# A helical minibinder against a DjlA N-terminal domain protein

The target was a co-chaperone DjlA N-terminal domain-containing protein from Bacteroidota, possibly a single domain of it.

Target sequence: MFLNLLKGEEKAAFLTLARRVISADSDIAQKEMTLLDSMKREMELEDELELKMAEGTIEQLCAVFSSSKSKVSALMELIGIGFVDGKFVHEEQEVIFEIARHMGISKEETTMYIDWARRVYVN

Starting binder, 63 residues: ESELERDIRKLRRMAEDLRERIRELAREGNEAKARAAREALEIVEERAAYVMRRYEREKRRRR

Computed backbone of the complex, before any changes:
Amino acid sequence: MFLNLLKGEEKAAFLTLARRVISADSDIAQKEMTLLDSMKREMELEDELELKMAEGTIEQLCAVFSSSKSKVSALMELIGIGFVDGKFVHEEQEVIFEIARHMGISKEETTMYIDWARRVYVN
Amino acid sequence: ESELERDIRKLRRMAEDLRERIRELAREGNEAKARAAREALEIVEERAAYVMRRYEREKRRRR
Repeated sequence: MFLNLLKGEEKAAFLTLARRVISADSDIAQKEMTLLDSMKREMELEDELELKMAEGTIEQLCAVFSSSKSKVSALMELIGIGFVDGKFVHEEQEVIFEIARHMGISKEETTMYIDWARRVYVN
Repeated sequence: ESELERDIRKLRRMAEDLRERIRELAREGNEAKARAAREALEIVEERAAYVMRRYEREKRRRR
């Protein structure tokens, strides 16, 4: 939803991070996959950029984001993906906190974003 | 209701919730979380403005 603030490589890194969040739980929801396909289409992401990012570590993918705004935008969107089916399971939360750490976003700040997203997406 | 209209309504709800949360955090004296919530609000408001402009352009093209 906030993807208009991301640039080319950031879009590719974001999509790869989103796949990592979704894959943290072995029970991948069809709604999450449909959402990812829609995001890829909206971003008009080139296959070459996606392939470039596919093998990156979470640390490497996070290093692509160059500004506080792009990092917060990406993190908020990733949290939203975790709530797509009305849940945000522990495994997905652990990946979100790891991503936030590599983006320089504190646990306190990340918890604020998660609590807010729970109120907005679940209700 | 169109997809863009749903997005606009959702973004407005998100912004309203953030404004309320910012007031609560400021009253509690939690300036770190309040600043984080203000940054999120800026992002939500930028997205809402973008979606509204796109909606208005598409509405004009359909005439």

All structures and binding effects below are computed estimates, and only experiments could confirm them.

## The site

The site combined the target's N-terminus (M1, F2, N4, L5), a helical stretch including S68, K69, V72 and M76, and the C-terminal region from E108 to Y121. It offered methionines and aromatic rings, bordered by charged side chains.

Binder helix 1 lay along target M1, W116 and V120. Binder helix 2 ran from target E108 and M112 toward N4, with its I43 nestled among target F2, L5, K69, V72, S73 and M76. Each variant was built on, and compared with, the current lead, initially the starting design. Substitutions always refer to the binder.

## The binder helices and the target's C-terminal region

L18→I, in helix 1, was strongly disfavored by the calculation. Leucine had rested against target W116, whereas the isoleucine variant could not be placed reliably on the target. Isoleucine is just as hydrophobic but branches next to the backbone, so its shape may have suited the indole ring or the helix less well.

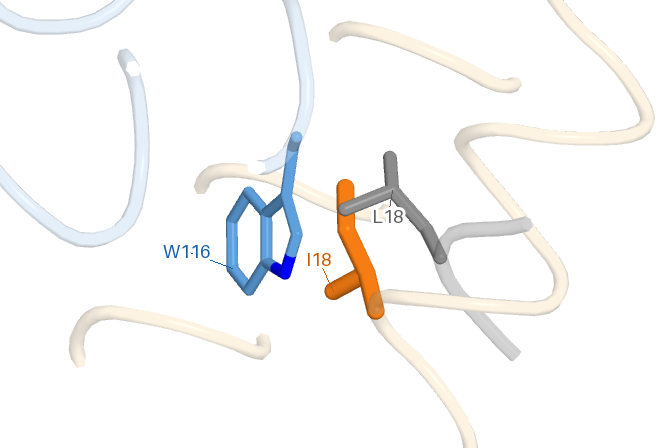
L18→I beside target W116, with the old side chain in gray, the new one in orange and target residues in blue. In every panel, a dashed line is a polar contact in that particular model; the discussion ignores those that don't recur across predictions.

L4→T left the calculated outcome essentially unchanged. Neither side chain made a lasting target contact from this spot near the start of helix 1, which probably explains the indifference to a smaller, more polar residue. The current lead kept L4.

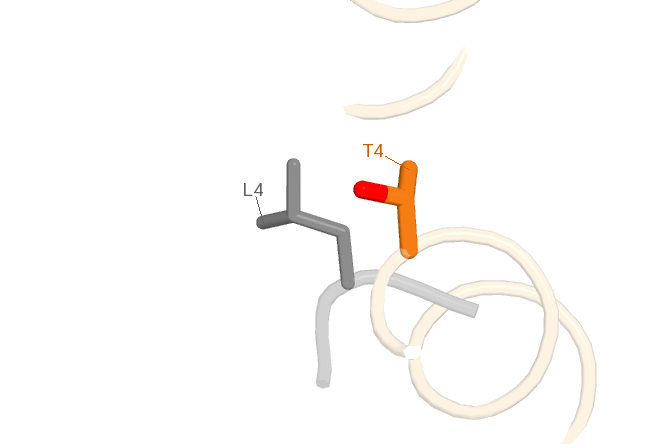
L4→T, with no target residue near enough to draw.

The calculation strongly disfavored R13→V, D17→S and L18→Y together, and gave no dependable binding arrangement. Binder R13 had only grazed target N123, but D17 had formed a salt bridge with target R119, and both D17 and L18 had leaned on target W116. Serine cannot supply that charge, and tyrosine brings a bulky ring with a hydroxyl, though neither could be blamed individually.

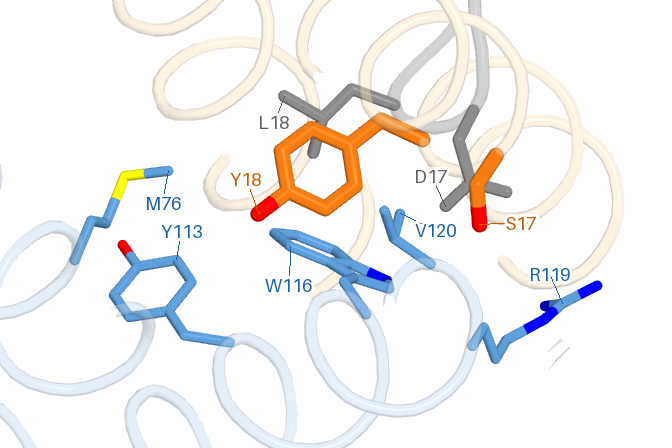
D17→S and L18→Y with target M76, Y113, W116, R119 and V120.

A variant carrying K10→Y, L18→V and Y50→L was also heavily disfavored, with its position on the target unresolved. In the current lead, K10 lay against target M1 and Y121, L18 against W116, and Y50 against N4. Valine repeated isoleucine's early branching with less reach, a plausible liability, but the other substitutions may have contributed.

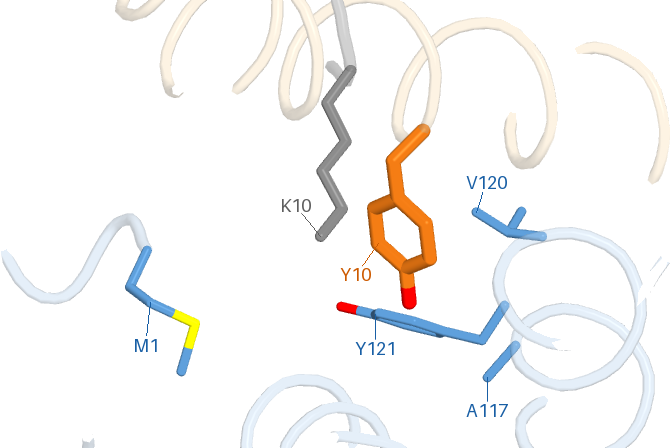
K10→Y among target M1, A117, V120 and Y121.

On its own, A36→N in helix 2 was strongly disfavored by the calculation. The alanine had sat against target E109 and Y113, with a backbone hydrogen bond to the latter. No credible complex emerged with asparagine, suggesting that the helix passed too close to the target here for a larger polar group.

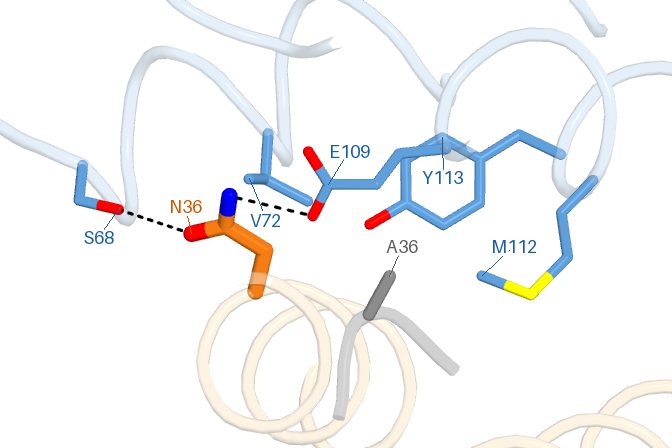
A36→N near target S68, V72, E109, M112 and Y113.

The calculation likewise came out far against D17→L and could not settle on a binding mode. Leucine removed the charge that had paired with target R119. In this design, the hydrophobic surface it offered in exchange was apparently not enough.

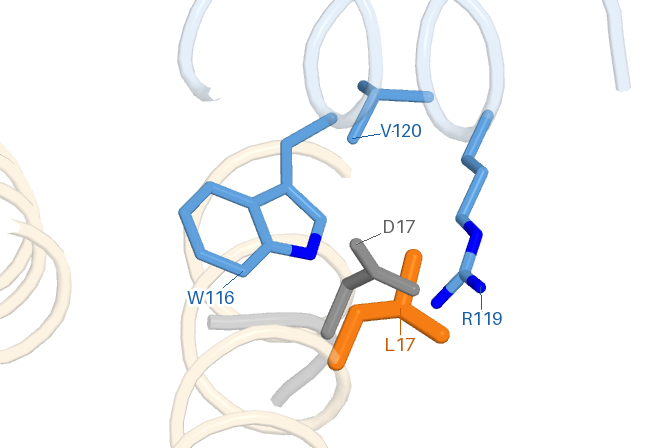
D17→L facing target W116, R119 and V120.

L18→W, M52→Q and R63→Q were together favored by the calculation, and the variant became the current lead. Where leucine had reached only target W116, tryptophan spread across M112, Y113 and W116, a surface well suited to a broad aromatic ring. Positions 52 and 63 had no persistent target contact before or after, making W18 the likeliest contributor, although it was not tested alone.

The surrounding interface shifted too. Binder R13 now lay on target V120 and hydrogen-bonded to its backbone, and binder M14 reached target Y121. Binder N30 lost its hydrogen bond to target E108, and binder A36 parted from target Y113.

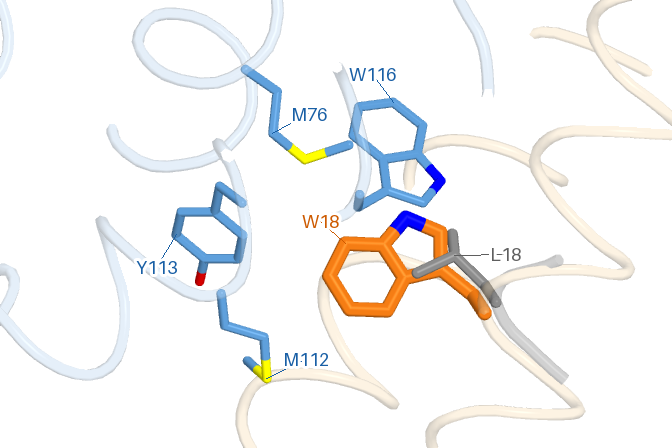
L18→W with target M76, M112, Y113 and W116.

Pairing W18→S with K33→H was strongly disfavored, and the binder could no longer be docked with confidence. Serine is far too small to cover the patch beneath the tryptophan. In helix 2, K33 had lain along target E108 and M112 and formed a salt bridge with E108, which a shorter, mostly neutral histidine would struggle to maintain.

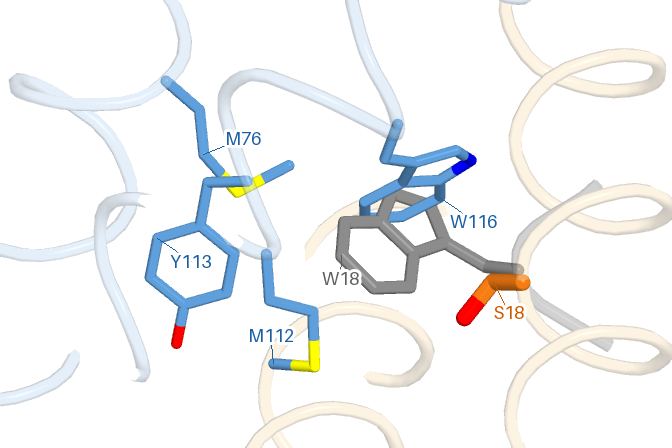
W18→S opposite target M76, M112, Y113 and W116.

W18→S with E46→Y was sharply disfavored as well, again without a trustworthy complex. Tyrosine removed the helix 2 charge that had paired with target K69. Loss of the tryptophan was common to both serine variants and may have explained both, but each also disturbed a salt bridge.

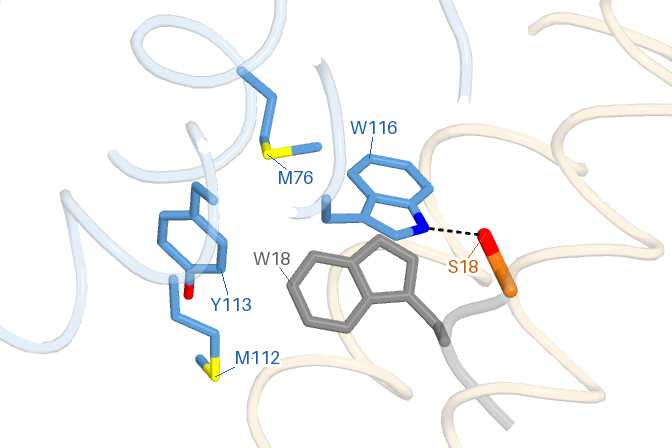
W18→S, from the variant also carrying E46→Y, with target M76, M112, Y113 and W116.

## The target's N-terminus and the V120 edge

D7→M, early in helix 1, was disfavored by the calculation. Neither aspartate nor methionine held a steady contact with the target, so the contacts did not explain this result.

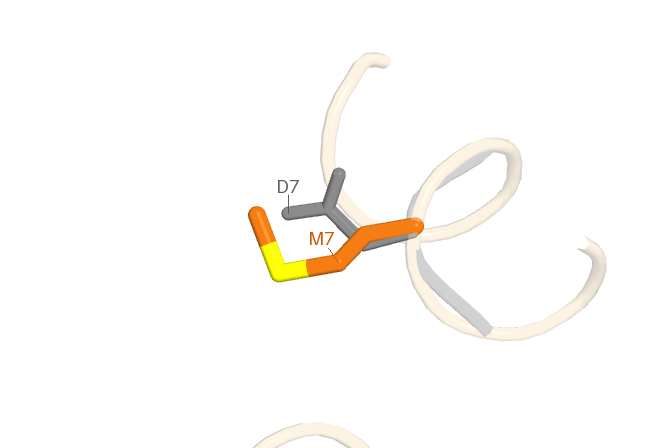
D7→M, with no target residue close enough to be shown.

The calculation also disfavored the combination of R13→Q, E46→D and R47→T. Glutamine gave up the arginine's packing and hydrogen bond at target V120, while aspartate preserved the salt bridge to target K69. In helix 2, threonine still touched target M1 and F2 but lost the hydrogen bond to the M1 backbone and the salt bridge to target E42.

Binder K10, L11 and M14 gained contact with target M1, but binder D17 came away from target W116 and R119. The lost polar interactions may have outweighed the new packing.

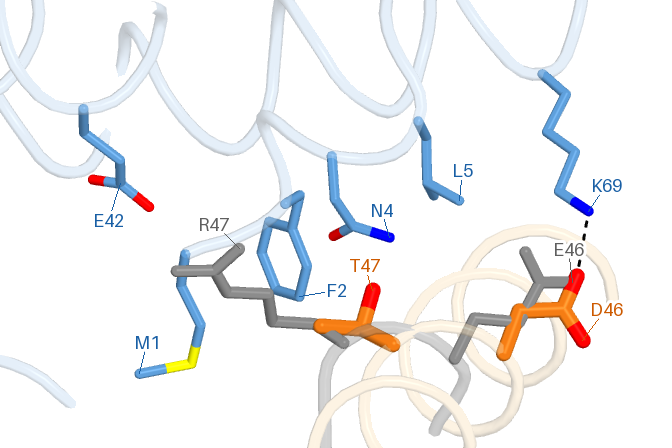
R47→T and E46→D with target M1, F2, N4, L5, E42 and K69.

R13→H with R47→S was favored by the calculation and was carried forward as the current lead. Histidine stayed against target V120, though without the hydrogen bond. Serine retained both the hydrogen bond to the target M1 backbone and the contact with F2, so the salt bridge to target E42 appeared dispensable. Binder D7, K10 and L11 also closed onto target M1. A small hydrogen-bonding residue may have let the target's N-terminus settle against helix 1, but the two substitutions were not separated.

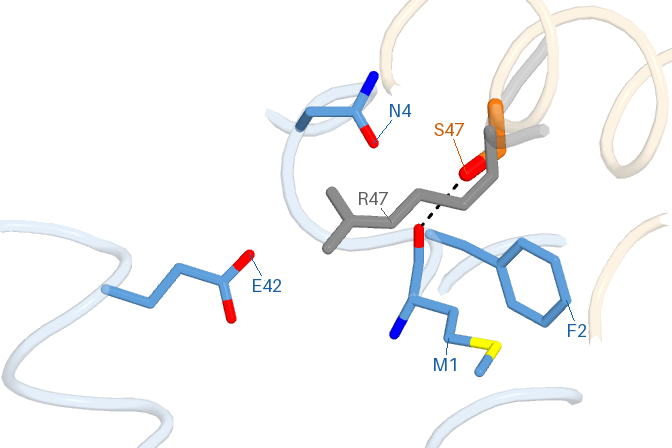
R47→S beside target M1, F2, N4 and E42.

## The W116 surface and its neighbors

W18→I alone was strongly disfavored by the calculation. Isoleucine kept contact with target W116 but did not reach M112 or Y113. Helix 1 also rearranged: binder K10 moved from target M1 to V120, binder R21 met target W116, and binder M14 left target M1 and Y121. This single substitution supported the idea that the broad ring both covered the patch and held the helix in position.

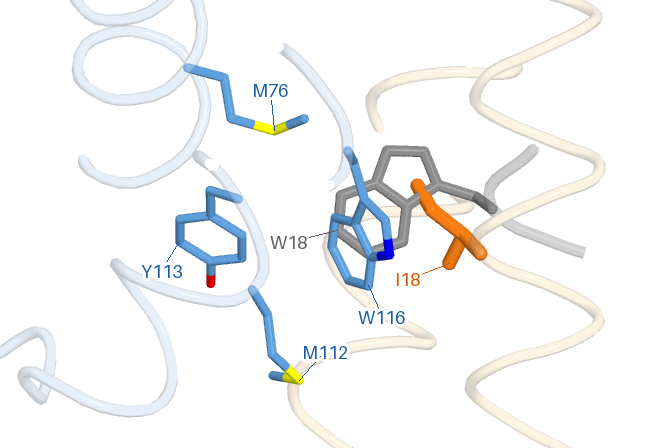
W18→I against target M76, M112, Y113 and W116.

D17→M together with V44→L was heavily disfavored, leaving the binder's placement uncertain. D17 had touched target W116, R119 and V120 and paired with the charge of R119, while V44 in helix 2 had rested on target F2. Methionine removed the salt bridge and leucine may have crowded F2, and either could have been responsible.

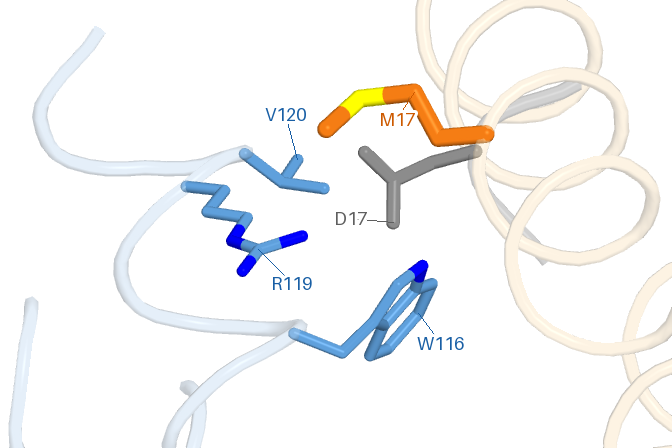
D17→M near target W116, R119 and V120.

The calculation strongly disfavored H13→N with S47→A. Asparagine lost touch with target V120, and binder D17 stopped packing against target R119. Alanine still met target F2 but had no hydroxyl for the hydrogen bond to the M1 backbone. As with threonine at 47, losing that bond accompanied a poorer prediction, although position 13 changed in both variants too.

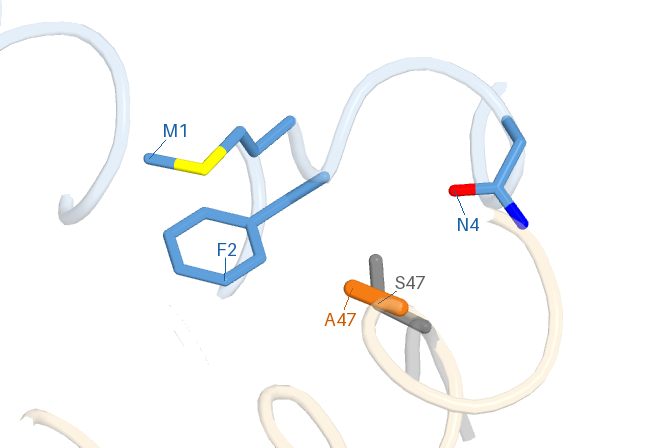
S47→A with target M1, F2 and N4.

A variant with W18→M, E39→L and Y50→F was disfavored by a wide margin. Methionine, like isoleucine, reached only target W116. In helix 2, leucine lay against target S68 and K69 but could not reproduce glutamate's hydrogen bonds to S68 and the K69 backbone. Phenylalanine kept the contact with target N4.

Binder M14 traded target Y121 for F2, binder E42 gained a salt bridge to target K69, and binder D7 and K10 left target M1. Reduced coverage at 18 and the missing hydrogen bonds at 39 were both plausible causes.

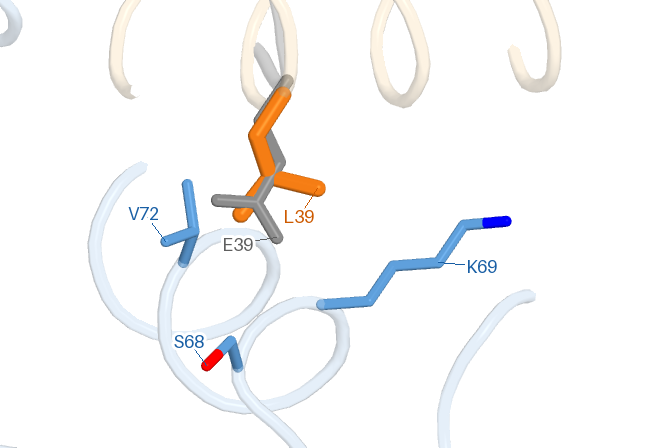
E39→L alongside target S68, K69 and V72.

L11→E with A37→N was strongly disfavored by the calculation, which found no convincing bound arrangement. L11 in helix 1 had lain against target M1, and A37 in helix 2 against target M112. Both substitutions put polar groups next to a methionine, where shedding water would probably go unrewarded.

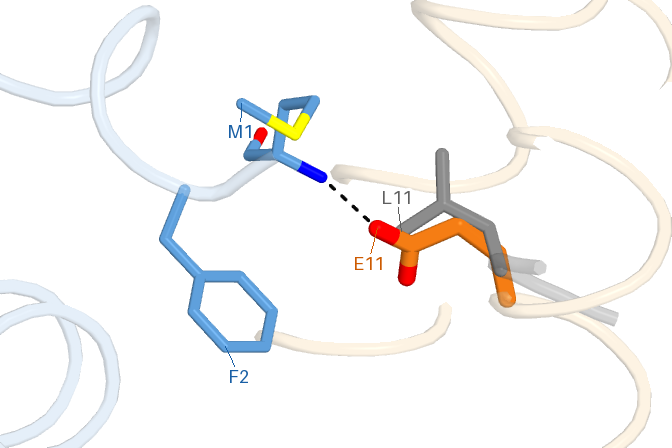
L11→E next to target M1 and F2.

## Around target R119 and E109

D17→L, made on the current lead, was favored by the calculation and was kept. Leucine lay against target R119 and V120, giving up the aspartate's salt bridge and its contact with W116. Binder E20, about one helical turn away, took over the pairing with target R119, while binder H13 lost contact with target V120.

The same substitution had been strongly disfavored in the starting design. With W18, H13 and S47 now present, the helix may have been positioned so that leucine could cover the valine and the arginine's hydrocarbon stem while E20 met its charge.

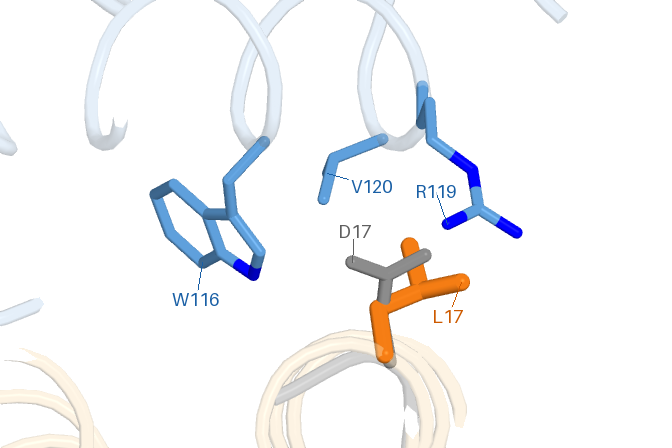
D17→L in the W18-containing binder, with target W116, R119 and V120.

The combination of L17→N, A36→T and E46→L was strongly disfavored and yielded no reliable complex. Asparagine put a polar group where leucine had met target R119 and V120. Threonine added branched bulk where alanine had sat against target E109, and leucine at 46 removed the charge partner of target K69. Their individual effects could not be distinguished.

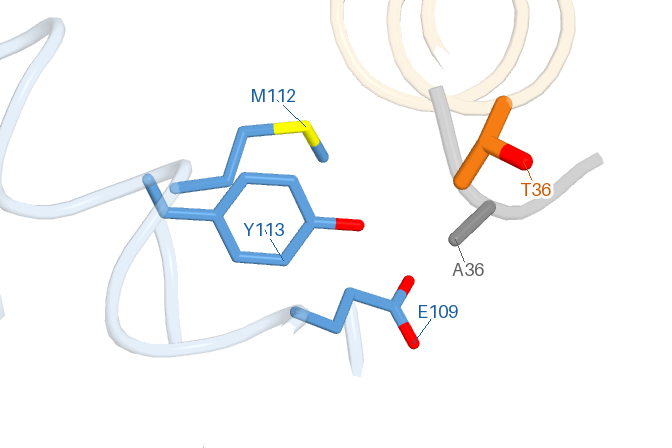
A36→T near target E109, M112 and Y113.

## The resulting design

The best design overall carried R13→H, D17→L, L18→W, R47→S, M52→Q and R63→Q. The calculation strongly favored it over the start and modelled its interface with confidence.

Final binder: ESELERDIRKLRHMAELWRERIRELAREGNEAKARAAREALEIVEESAAYVQRRYEREKRRRQ

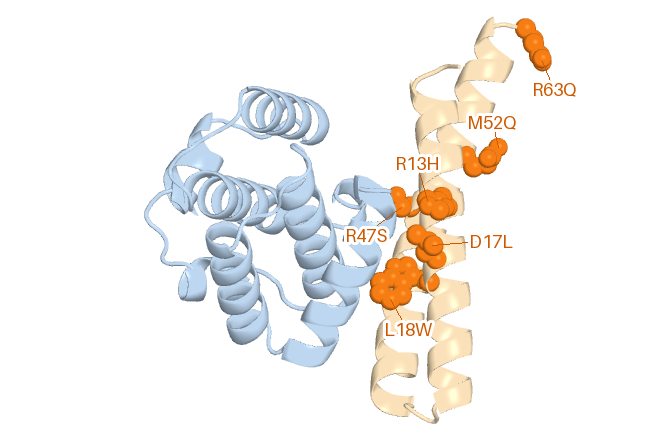
The whole final complex, with the target in pale blue, the binder in pale orange and side chains that differ from the start as orange spheres.

## What this target wants from a binder

The predictions favored a hydrophobic center, with binder W18 spanning target M112, Y113 and W116. Every variant that put a smaller residue in its place was disfavored. Binder L11 and M14 covered target M1, with M14 also reaching F2, W116 and V120. Binder I43 filled the site between target F2 and M76, though it was never varied.

Where helix 2 ran close to the target, the predictions favored keeping alanine at binder 36 and, less directly, at 37. Larger polar residues there, or a charge at 11, appear best avoided.

At the rim, the favored design used binder S47 to hydrogen-bond to the target M1 backbone, E39 to bond with target S68 and K69, and E46 to pair with target K69. Evidence for these came from combined substitutions and is less certain. Leucine at binder 17 was favored only in the later design, where binder E20 paired with target R119, so the predictions argue against removing that acid unless another can take its place.